# Designing an antibody Fv against AclJ

The target was AclJ from Actinomycetes: MSPMMYLPDEEDPDTIYVFASKAGAPTNPDWYYNLVTAGEAEIERGTEQYAVTVGEVTGEERDLLFAEQARRYPGFADYAEKTAGIRTIPVLALRRR

The starting Fv, with its heavy chain (HC) and light chain (LC) each numbered sequentially: VH: EVKLLESGPGLVAPSESLSITCTISGFSLARTSMSWIRQPPGKGLEWLGVILGDGDTDFNSLFKSRLSITRDNSKSQVFLEMDSLQTDDTAMYYCAKHFGSALIQYWGQGTSVTVSS VL: EIVMTQSPKFMSTSIGDRVNITCKATQNVNNYLTWYQQKPGQSPQALIFLASKRYTGVPARFTGSGSGTDFTLTINNVKSEDLADYFCLQENQYPLTFGSGTKLEIK

A model of the two together, with the target as the first chain:
């Protein structure tokens, strides 16, 4: 179980977003593939542990979420630059079951 | 579907106050940032201020002394109050929904306010 | 406050032409720039976000380019329905500030 940065959904308290940035490395982290393949996971958030469903966010919504993450944490803009032309950093939505 | 609808007085006498209500639907107002923008007739857009998802506000310094922005999450409403109106405050007034803290994603249809004696 | 200088103020063009509208910021706004279209009697409609990304439903003939301080909206193959005012908005920092606008006429 690895700690990860997440962005809470601004409307649904049961949804968070995680970013497969791997500090700007050219390949996606293994946990990205594991989550997408499983389609579900258990997560720990604060004092709670609960099941989530996994959805990949793409297109316009992905770009908006990534831009907000980069605004809050400018290092993510560096990760986007490092990966430009190599991969698009995936964004996953984790929704409480 | 996201909807924003502004409702205001239409006509305001000089030196009086303006109160405009933005009623929203299709999203939860809680933790959502909302801006107010105006457009004087035949002119460009002026950002007035924002109420952030956490309730903090930030105002354009040109208007800050006369503005208040509040919201009521239970009614799905955001409110603009502006004091001491003059004729050059005549404009179309819009509320707008942000994505995150700054990106403006959706606009209301606007409500026309005329300041005239 | 970041001042957005938009040009030209007016442009008259023909159907089928290519049009460029520019915005220049007094400070770096990264890619946090949105282009709007406002048709007569309507509220602004967003065309481009993050300098170059088209919103869903926006025709491909609208393209955005630039970063930092210099930005361009390009309209290729202008159509009669493109008659509108066009505005940029920087969303990098408060106060949010708009360009002064470009009125596009179709001859």
């Amino acid at each position: 179980m690895s700690p990860m940065m997440y962005l809470p959904d601004e409307e649904d308290p049961d949804t968070i977003y995680v970013f497969a940035s791997k500090a700007g490395a050219p390949t996606n982290p293994d946990w990205y593939y594991n989550l997408v393949t499983a389609g579900e996971a258990e997560i720990e958030r604060g004092t709670e542990q609960y099941a989530v469903t996994v959805g990949e966010v793409t297109g316009e919504e992905r770009d908006l979420l990534f831009a907000e993450q980069a605004r809050r944490y400018p290092g993510f803009a560096d990760y986007a630059e490092k990966t430009a032309g190599i991969r698009t950093i995936p964004v996953l939505a984790l929704r409480r079951r | 579907e996201v909807k924003l609808l502004e409702s205001g007085p239409g006509l305001v006498a000089p030196s009086e106050s303006l109160s405009i209500t933005c009623t929203i639907s299709g999203f939860s107002l809680a933790r959502t940032s909302m801006s107010w923008i105006r457009q004087p007739p035949g002119k460009g857009l002026e950002w007035l201020g924002v109420i952030l998802g956490d309730g903090d506000t930030d105002f354009n310094s040109l208007f800050k002394s006369r503005l208040s922005i509040t919201r009521d999450n239970s009614k799905s409403q955001v409110f603009l109050e502006m004091d001491s109106l003059q004729t050059d405050d005549t404009a179309m007034y819009y509320c707008a929904k942000h994505f995150g803290s700054a990106l403006i994603q959706y606009w209301g249809q606007g409500t026309s306010v005329t300041v005239s004696s | 406050e970041i001042v957005m200088t938009q040009s030209p103020k007016f442009m008259s063009t023909s159907i089928g032409d290519r049009v460029n509208i520019t915005c220049k910021a007094t400070q770096n706004v990264n890619n946090y720039l949105t282009w709007y279209q406002q048709k007569p009697g309507q509220s602004p409609q967003a065309l481009i976000f993050l300098a170059s990304k088209r919103y869903t439903g926006v025709p491909a003939r609208f393209t955005g380019s630039g970063s930092g301080t210099d930005f361009t909206l390009t309209i290729n193959n202008v159509k009669s329905e493109d008659l509108a005012d066009y505005f940029c908005l920087q969303e990098n920092q408060y106060p949010l500030t708009f360009g002064s606008g470009t009125k596009l006429e179709i001859k």

All structures and binding effects described here came from computation rather than measurement.

## 1. HC S101T/A102V with LC Y55R

In CDR-H3, HC Ser101 hydrogen-bonded through its backbone to target Glu68, and HC Ala102 only grazed target Arg71. LC Tyr55, in CDR-L2, rested against target Glu60. As I read the prediction, replacing these three residues was a gain for binding, and the variant became the current lead.

HC Thr101 kept the backbone bond, packed against target Glu68 and added side-chain hydrogen bonds to Glu68 and Arg71. HC Val102 leaned on target Arg71, while LC Arg55 retained the packing on target Glu60 and formed a salt bridge with it. Fuller packing and complementary charge both plausibly helped, although their shares could not be separated.

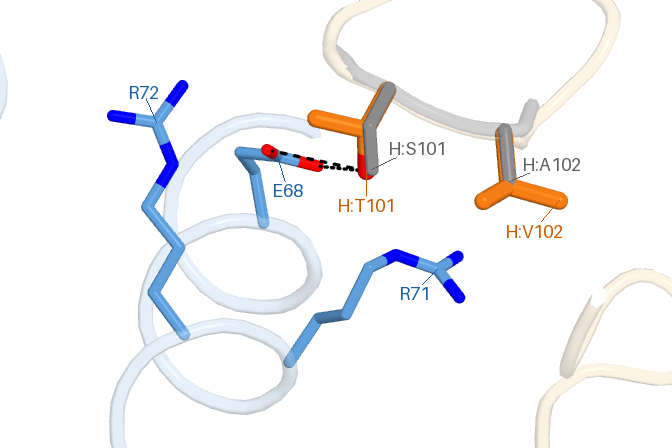
HC S101T/A102V beside target Glu68, Arg71 and Arg72, with old side chains in gray, new ones in orange and target residues in blue. The close-ups each come from a single predicted structure, whose polar contacts are dashed; some don't hold up in repeat predictions, and the text doesn't count them.

## 2. HC T101D

This substitution put a carboxylate in place of HC Thr101, which hydrogen-bonded to target Glu68 and Arg71. Relative to the current lead, it made the Fv a poorer predicted binder and was dropped.

HC Asp101 hardly reached either residue, and the backbone bonds from LC Glu91 and Asn92 to target Arg71 disappeared. Aspartate might have paired with the arginine, but repulsion from the neighboring glutamate probably prevailed. A neutral hydroxyl, able to donate and accept hydrogen bonds, seemed better suited to this mixed-charge site.

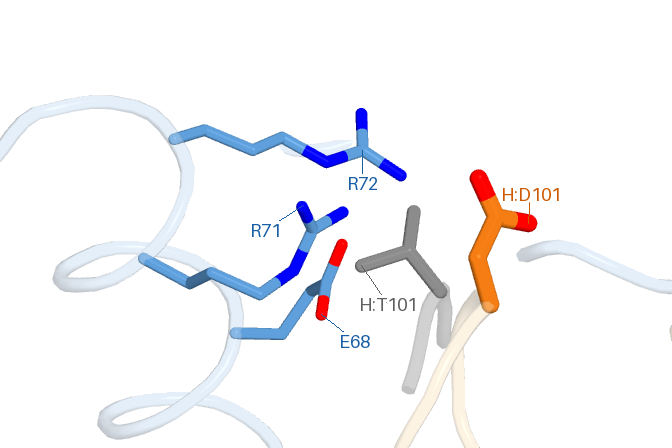
HC T101D near target Glu68, Arg71 and Arg72.

## 3. HC K97F/F99P

In CDR-H3, HC Lys97 formed a salt bridge with target Glu10, and HC Phe99 lay against Leu64 and Leu65 on the target helix. Predicted affinity after the double substitution was greatly reduced, so the current lead stood.

The variant could not be placed reliably on the target, leaving no new contacts to interpret. It had given up a positive charge and an aromatic cover for the leucines, and proline may also have distorted the loop. Any of these could have contributed.

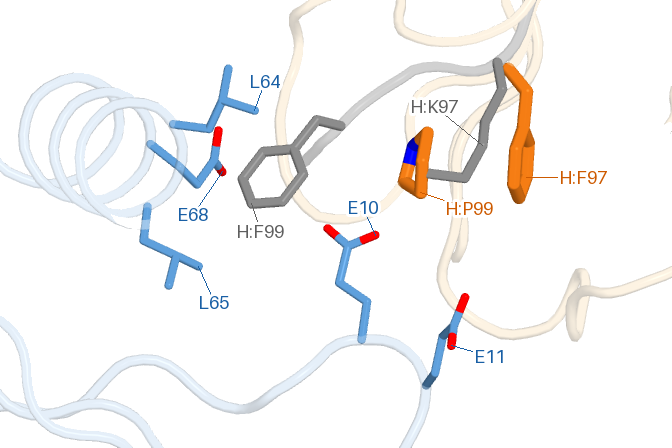
HC K97F/F99P shown with target Glu10, Glu11, Leu64, Leu65 and Glu68.

## 4. HC L103Y with LC R55Q

HC Leu103, in CDR-H3, only skimmed target Leu64, Ala67 and Arg71, whereas LC Arg55 held the salt bridge to target Glu60. With these substitutions, the Fv was expected to bind less avidly, and neither was kept.

HC Tyr103 packed against target Leu64, and LC Gln55 made a neutral hydrogen bond to target Glu60. LC Phe49 lost touch with target Asp63, although HC Ser28, Thr101 and Val102 picked up contacts. Losing the charge pair was a plausible cost, but the bulkier tyrosine could also have shifted the fit.

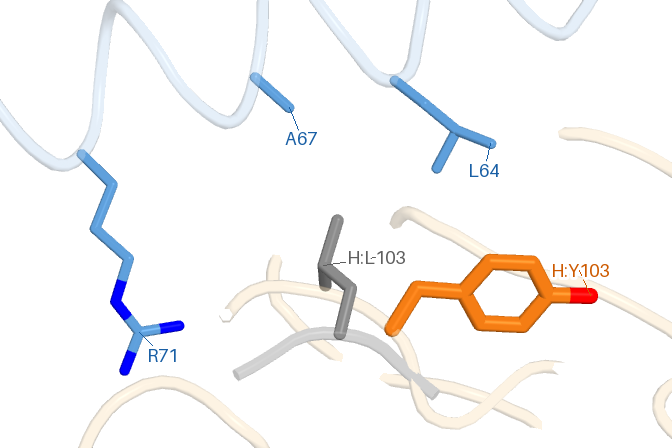
HC L103Y next to target Leu64, Ala67 and Arg71.

## 5. HC R31N

HC Arg31, in CDR-H1, hydrogen-bonded to the backbone of Glu10 and Glu11 in an acidic target loop. The asparagine variant was predicted to bind about as tightly as the current lead, which stayed in place.

The shorter HC Asn31 made only glancing contact with target Glu10. This suggested that the arginine's hydrogen bonds contributed little in this design, perhaps because water could satisfy the same backbone groups.

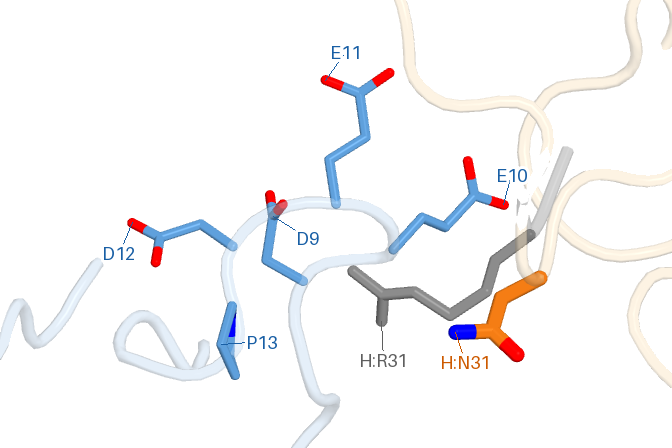
HC R31N alongside the target loop from Asp9 to Pro13.

## 6. HC V102R

Here arginine replaced HC Val102, which packed against target Arg71. I took the computed result as a loss for binding, and valine stayed.

HC Arg102 brought its positive charge close to that of target Arg71. HC Thr101 lost its hydrogen bonds to target Glu68, and LC Tyr32 lost its bond to the target Arg71 backbone. Repulsion and extra length probably unsettled the area: even on a largely acidic surface, the nearest charge mattered.

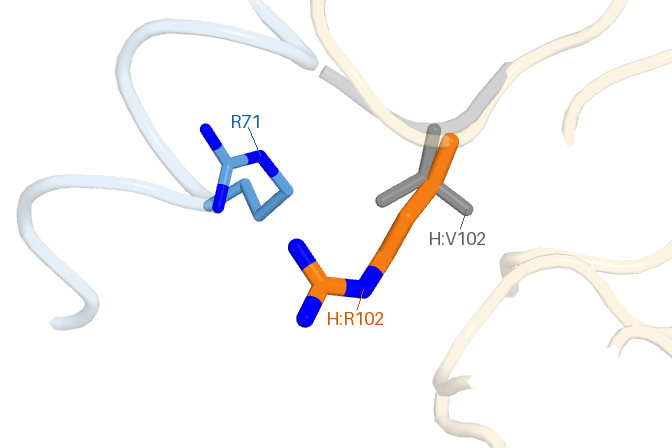
HC V102R beside target Arg71.

## 7. LC Y32H

LC Tyr32, in CDR-L1, packed against target Ala67 and Arg71 and hydrogen-bonded to their backbones. Compared with the current lead, the histidine variant was a much poorer binder in the model and was set aside.

LC His32 found no lasting contact. HC Thr101 gained packing on target Arg71, but LC Glu91 and Asn92 in CDR-L3 lost their backbone bonds to it. The larger tyrosine ring had likely both reached the helix and steadied that arginine for its other partners.

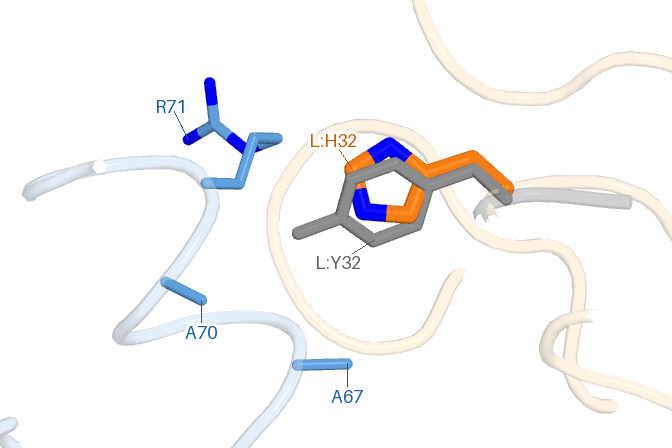
LC Y32H near target Ala67, Ala70 and Arg71.

## 8. HC G26R/S33N

Neither HC Gly26 nor HC Ser33, both in CDR-H1, touched the target consistently. Computed affinity after the two substitutions was improved, and this variant became the current lead.

The new residues also stayed off the target, and the only added contact was HC Thr101 packing against target Arg71. Contacts thus explained little. A change in loop shape or long-range attraction to the acidic target was possible, with neither substitution tested alone.

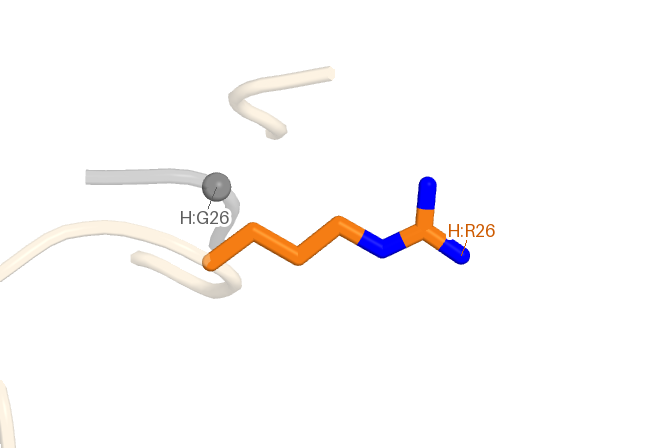
HC G26R, with no target residue near enough to be drawn.

## 9. HC R31L/T101N/L103E

HC Arg31 packed against target Glu10 and bonded to its backbone. HC Thr101 hydrogen-bonded to target Glu68 and packed on Arg71, while HC Leu103 brushed target Leu64, Ala67 and Arg71. With all three replaced, the Fv was predicted to bind far less avidly, and the variant was discarded.

No dependable binding arrangement emerged. Leucine offered no side-chain hydrogen bonds to the acidic loop, asparagine lacked threonine's branched shape, and glutamate put charge near a nonpolar patch. These were possible causes that the combined variant could not distinguish.

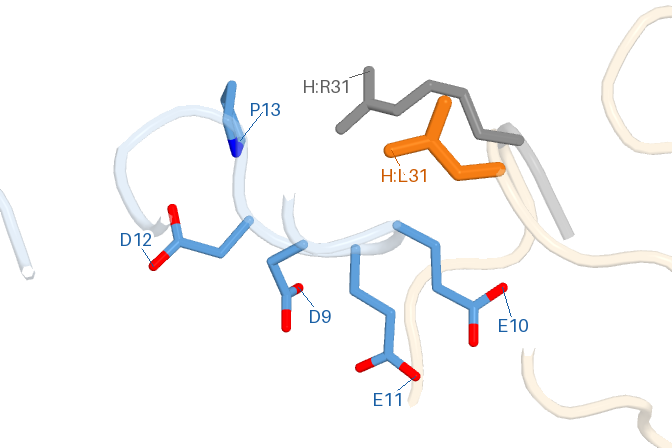
HC R31L, overlaid on the current lead's pose, with target Asp9 to Pro13.

## 10. HC L52W

HC Leu52 sat in CDR-H2 without a steady target contact. The tryptophan variant was modelled as binding more tightly than the current lead and took its place.

HC Trp52 made no steady contact either, but the interface shifted. HC Ser28 and Ala30 packed against target Glu11, and HC Arg31 formed a backbone-to-backbone bond with target Glu10. Meanwhile, HC Lys97 lost its salt bridge to target Glu10, HC Val102 its packing on target Arg71, and LC Tyr32 its bond to the target Ala67 backbone. The large ring may have acted indirectly, propping CDR-H1 against the acidic loop.

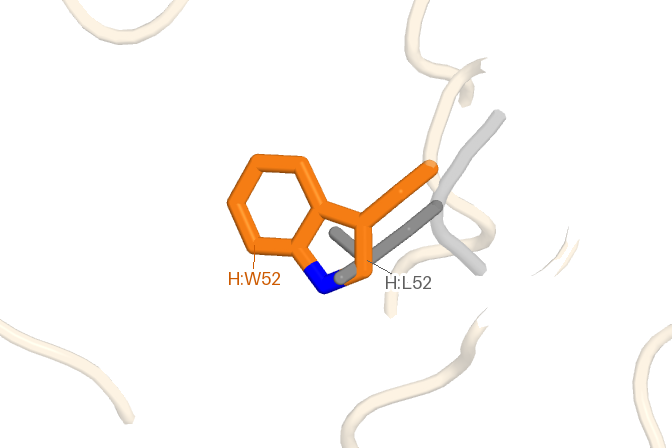
HC L52W, with no target residue within drawing range.

## 11. HC G100A with LC Y32R

HC Gly100, in CDR-H3, made a backbone hydrogen bond to target Glu10, and LC Tyr32 packed against target Arg71. To my eye, the prediction for this pair showed a large loss for binding, so the current lead was retained.

HC Ala100 preserved the bond and added packing on target Glu68, but LC Arg32 scarcely met target Ala67 or Arg71. The CDR-H1 contacts gained in variant 10 vanished, despite new ones from HC Arg31, Thr101 and Val102. Given variant 7, removing the tyrosine was the likelier cause, here perhaps compounded by a positive charge near target Arg71, though this was not isolated.

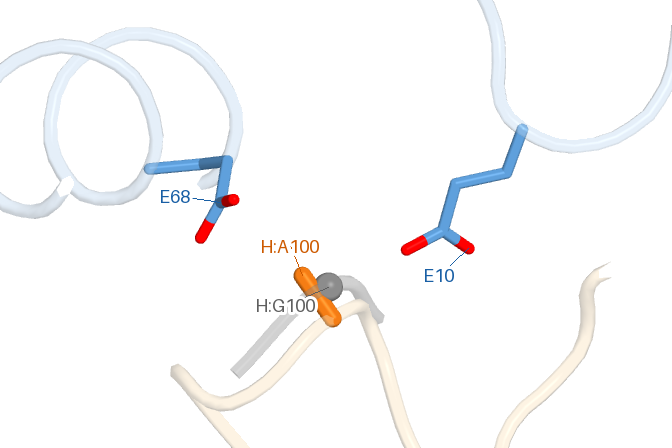
HC G100A between target Glu10 and Glu68.

## 12. HC R31H

HC Arg31 now packed against target Glu10 and shared a backbone-to-backbone bond with it. Against the current lead, histidine here gave a poorer predicted binder and was not adopted.

HC His31 was only marginally in contact with target Glu10. HC Ala30 lost its packing and HC Lys97 its salt bridge with target Glu11, and HC Thr101 no longer packed on target Arg71. Since asparagine had been tolerated, lost charge alone was an unconvincing explanation. The ring may have fitted badly, or the position may have mattered more after HC L52W.

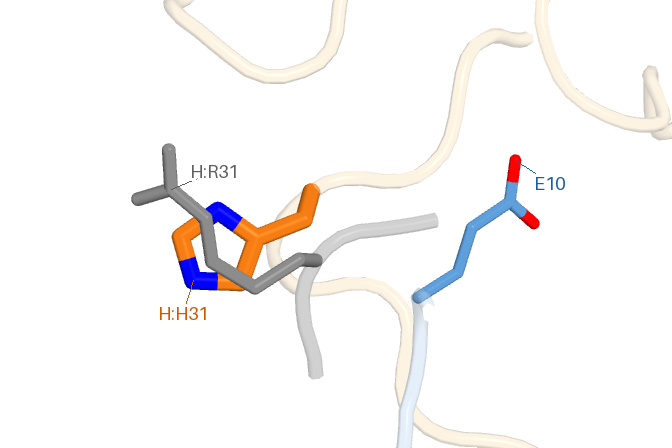
HC R31H next to target Glu10.

## 13. HC G100Y

This substitution placed an aromatic side chain at HC Gly100, whose sole link to the target was its backbone bond to Glu10. Predicted affinity was improved, making the variant the current lead.

HC Tyr100 kept that bond, packed against target Leu7, Glu10, Leu65 and Glu68, and hydrogen-bonded to the backbone of target Pro8. HC Val102 also gained packing on target Glu68. The ring apparently filled vacant space between the target's loop and helix, with its hydroxyl providing a polar anchor. This also made a simple lack of room an unlikely explanation for variant 11.

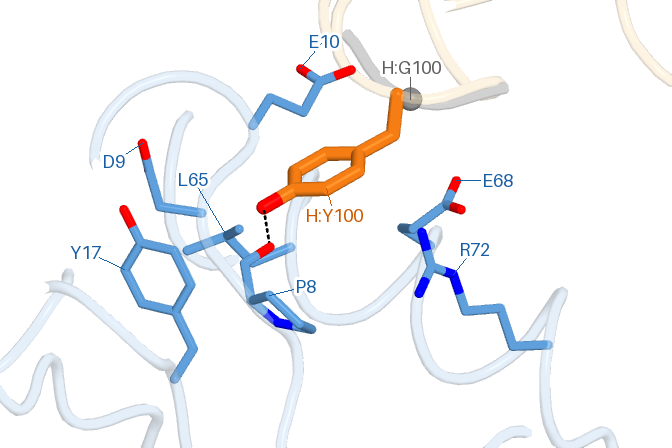
HC G100Y among target Pro8, Asp9, Glu10, Tyr17, Leu65, Glu68 and Arg72.

## 14. HC S28D

HC Ser28, in CDR-H1, rested against target Glu11. With aspartate there, the Fv was expected to bind much as before, and serine was retained.

HC Asp28 made the same packing contact. Its negative charge carried no evident penalty, unlike that at HC position 101, perhaps because it could face the solvent.

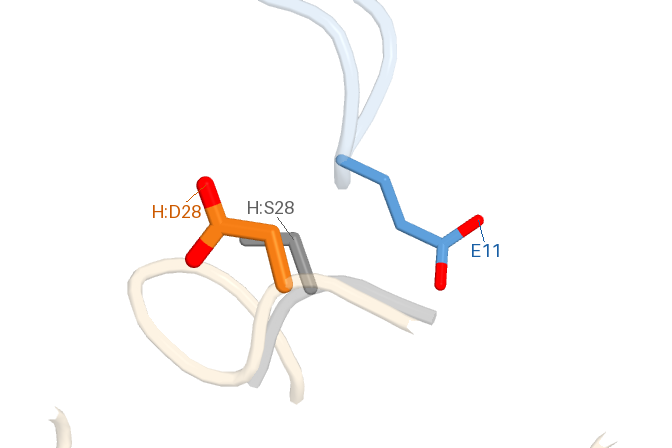
HC S28D beside target Glu11.

## 15. HC V102I

HC Val102 by now packed against target Leu64, Ala67 and Glu68. The isoleucine variant was computed to bind roughly as tightly as the current lead and did not replace it.

HC Ile102 kept those contacts and reached target Arg71. HC Thr32 also packed on target Glu11, and LC Lys53 formed a salt bridge with target Asp63. More contacts did not translate into a predicted gain, possibly because valine already covered the useful surface.

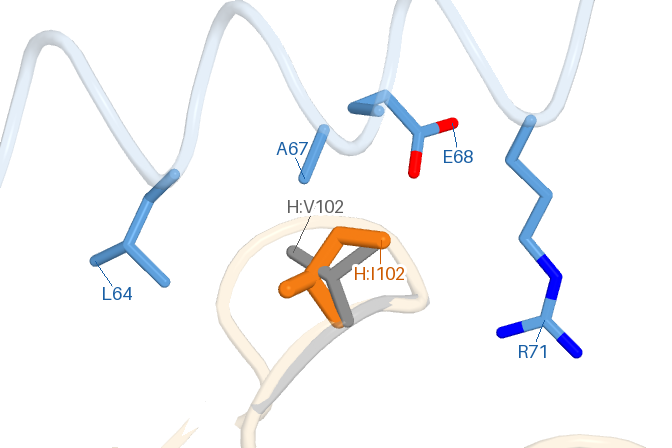
HC V102I against target Leu64, Ala67, Glu68 and Arg71.

## 16. LC Y32H/F49I

LC Tyr32 packed against target Arg71, and the framework residue LC Phe49 lay across target Glu60, Asp63 and Leu64. In my reading, the modelled effect of replacing both was a loss for binding, and the current lead remained.

LC His32 again made no stable contact, and LC Ile49 reached target Glu60 and Leu64 but not Asp63. HC Thr101 lost its backbone bonds to target Glu68 and Arg71, and HC Val102 traded packing on target Ala67 for Arg71. HC Phe27 and Lys97 gained contacts with target Glu10. Variant 7 pointed to the histidine as a likely cause, leaving the isoleucine's own effect unresolved.

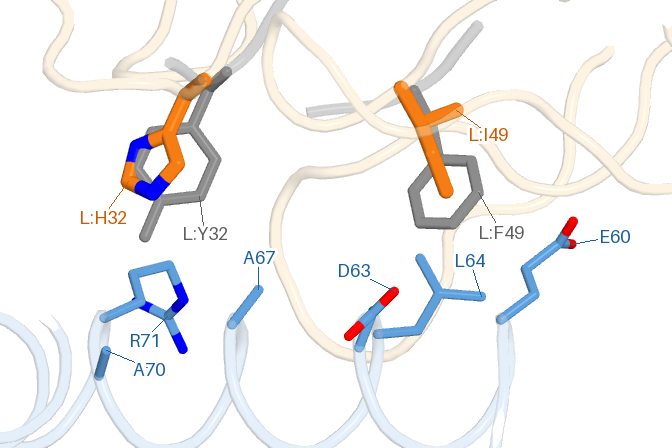
LC Y32H/F49I along target Glu60, Asp63, Leu64, Ala67, Ala70 and Arg71.

## The final design and what AclJ asked of a binder

Variant 13 was the best overall, carrying HC G26R/S33N/L52W/G100Y/S101T/A102V and LC Y55R. It was predicted to bind far better than the starting Fv, with a confidently modelled interface.

Its sequence was: VH: EVKLLESGPGLVAPSESLSITCTISRFSLARTNMSWIRQPPGKGLEWLGVIWGDGDTDFNSLFKSRLSITRDNSKSQVFLEMDSLQTDDTAMYYCAKHFYTVLIQYWGQGTSVTVSS VL: EIVMTQSPKFMSTSIGDRVNITCKATQNVNNYLTWYQQKPGQSPQALIFLASKRRTGVPARFTGSGSGTDFTLTINNVKSEDLADYFCLQENQYPLTFGSGTKLEIK

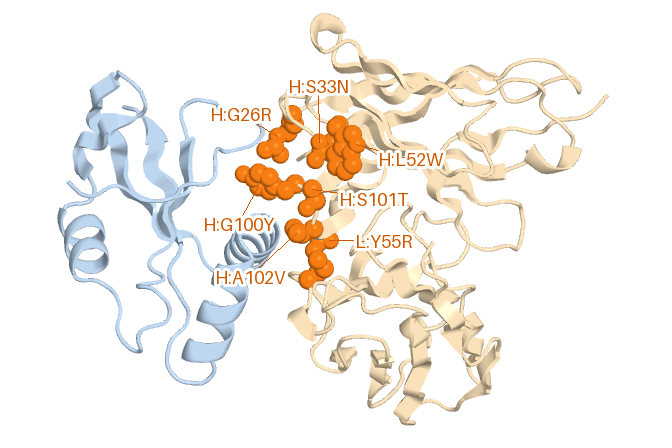
The whole final complex, with the target in pale blue, the binder in pale orange and side chains that differ from the start as orange spheres.

The predictions favored a binder that spanned the target's acidic loop and its helix from Glu60 to Arg72. Tyrosine at HC 100 bridged the two. Along the helix, they favored a neutral hydroxyl at HC 101 between target Glu68 and Arg71, a branched nonpolar residue at HC 102, and tyrosine at LC 32 against target Arg71, which the backbones of LC Glu91 and Asn92 also held.

HC Phe99 and LC Phe49 covered the area around target Leu64, while HC Lys97 and LC Arg55 paired with target Glu11 and Glu60, although none of these was varied alone. Away from the contact surface, the predictions favored tryptophan at HC 52 and the HC Arg26/Asn33 pair.

They disfavored a negative charge at HC 101, a positive charge at HC 102, histidine at HC 31 and both tested replacements of LC Tyr32. Overall, they favored side chains that filled available space and suited the nearest target charge while leaving the contacts around target Arg71 intact.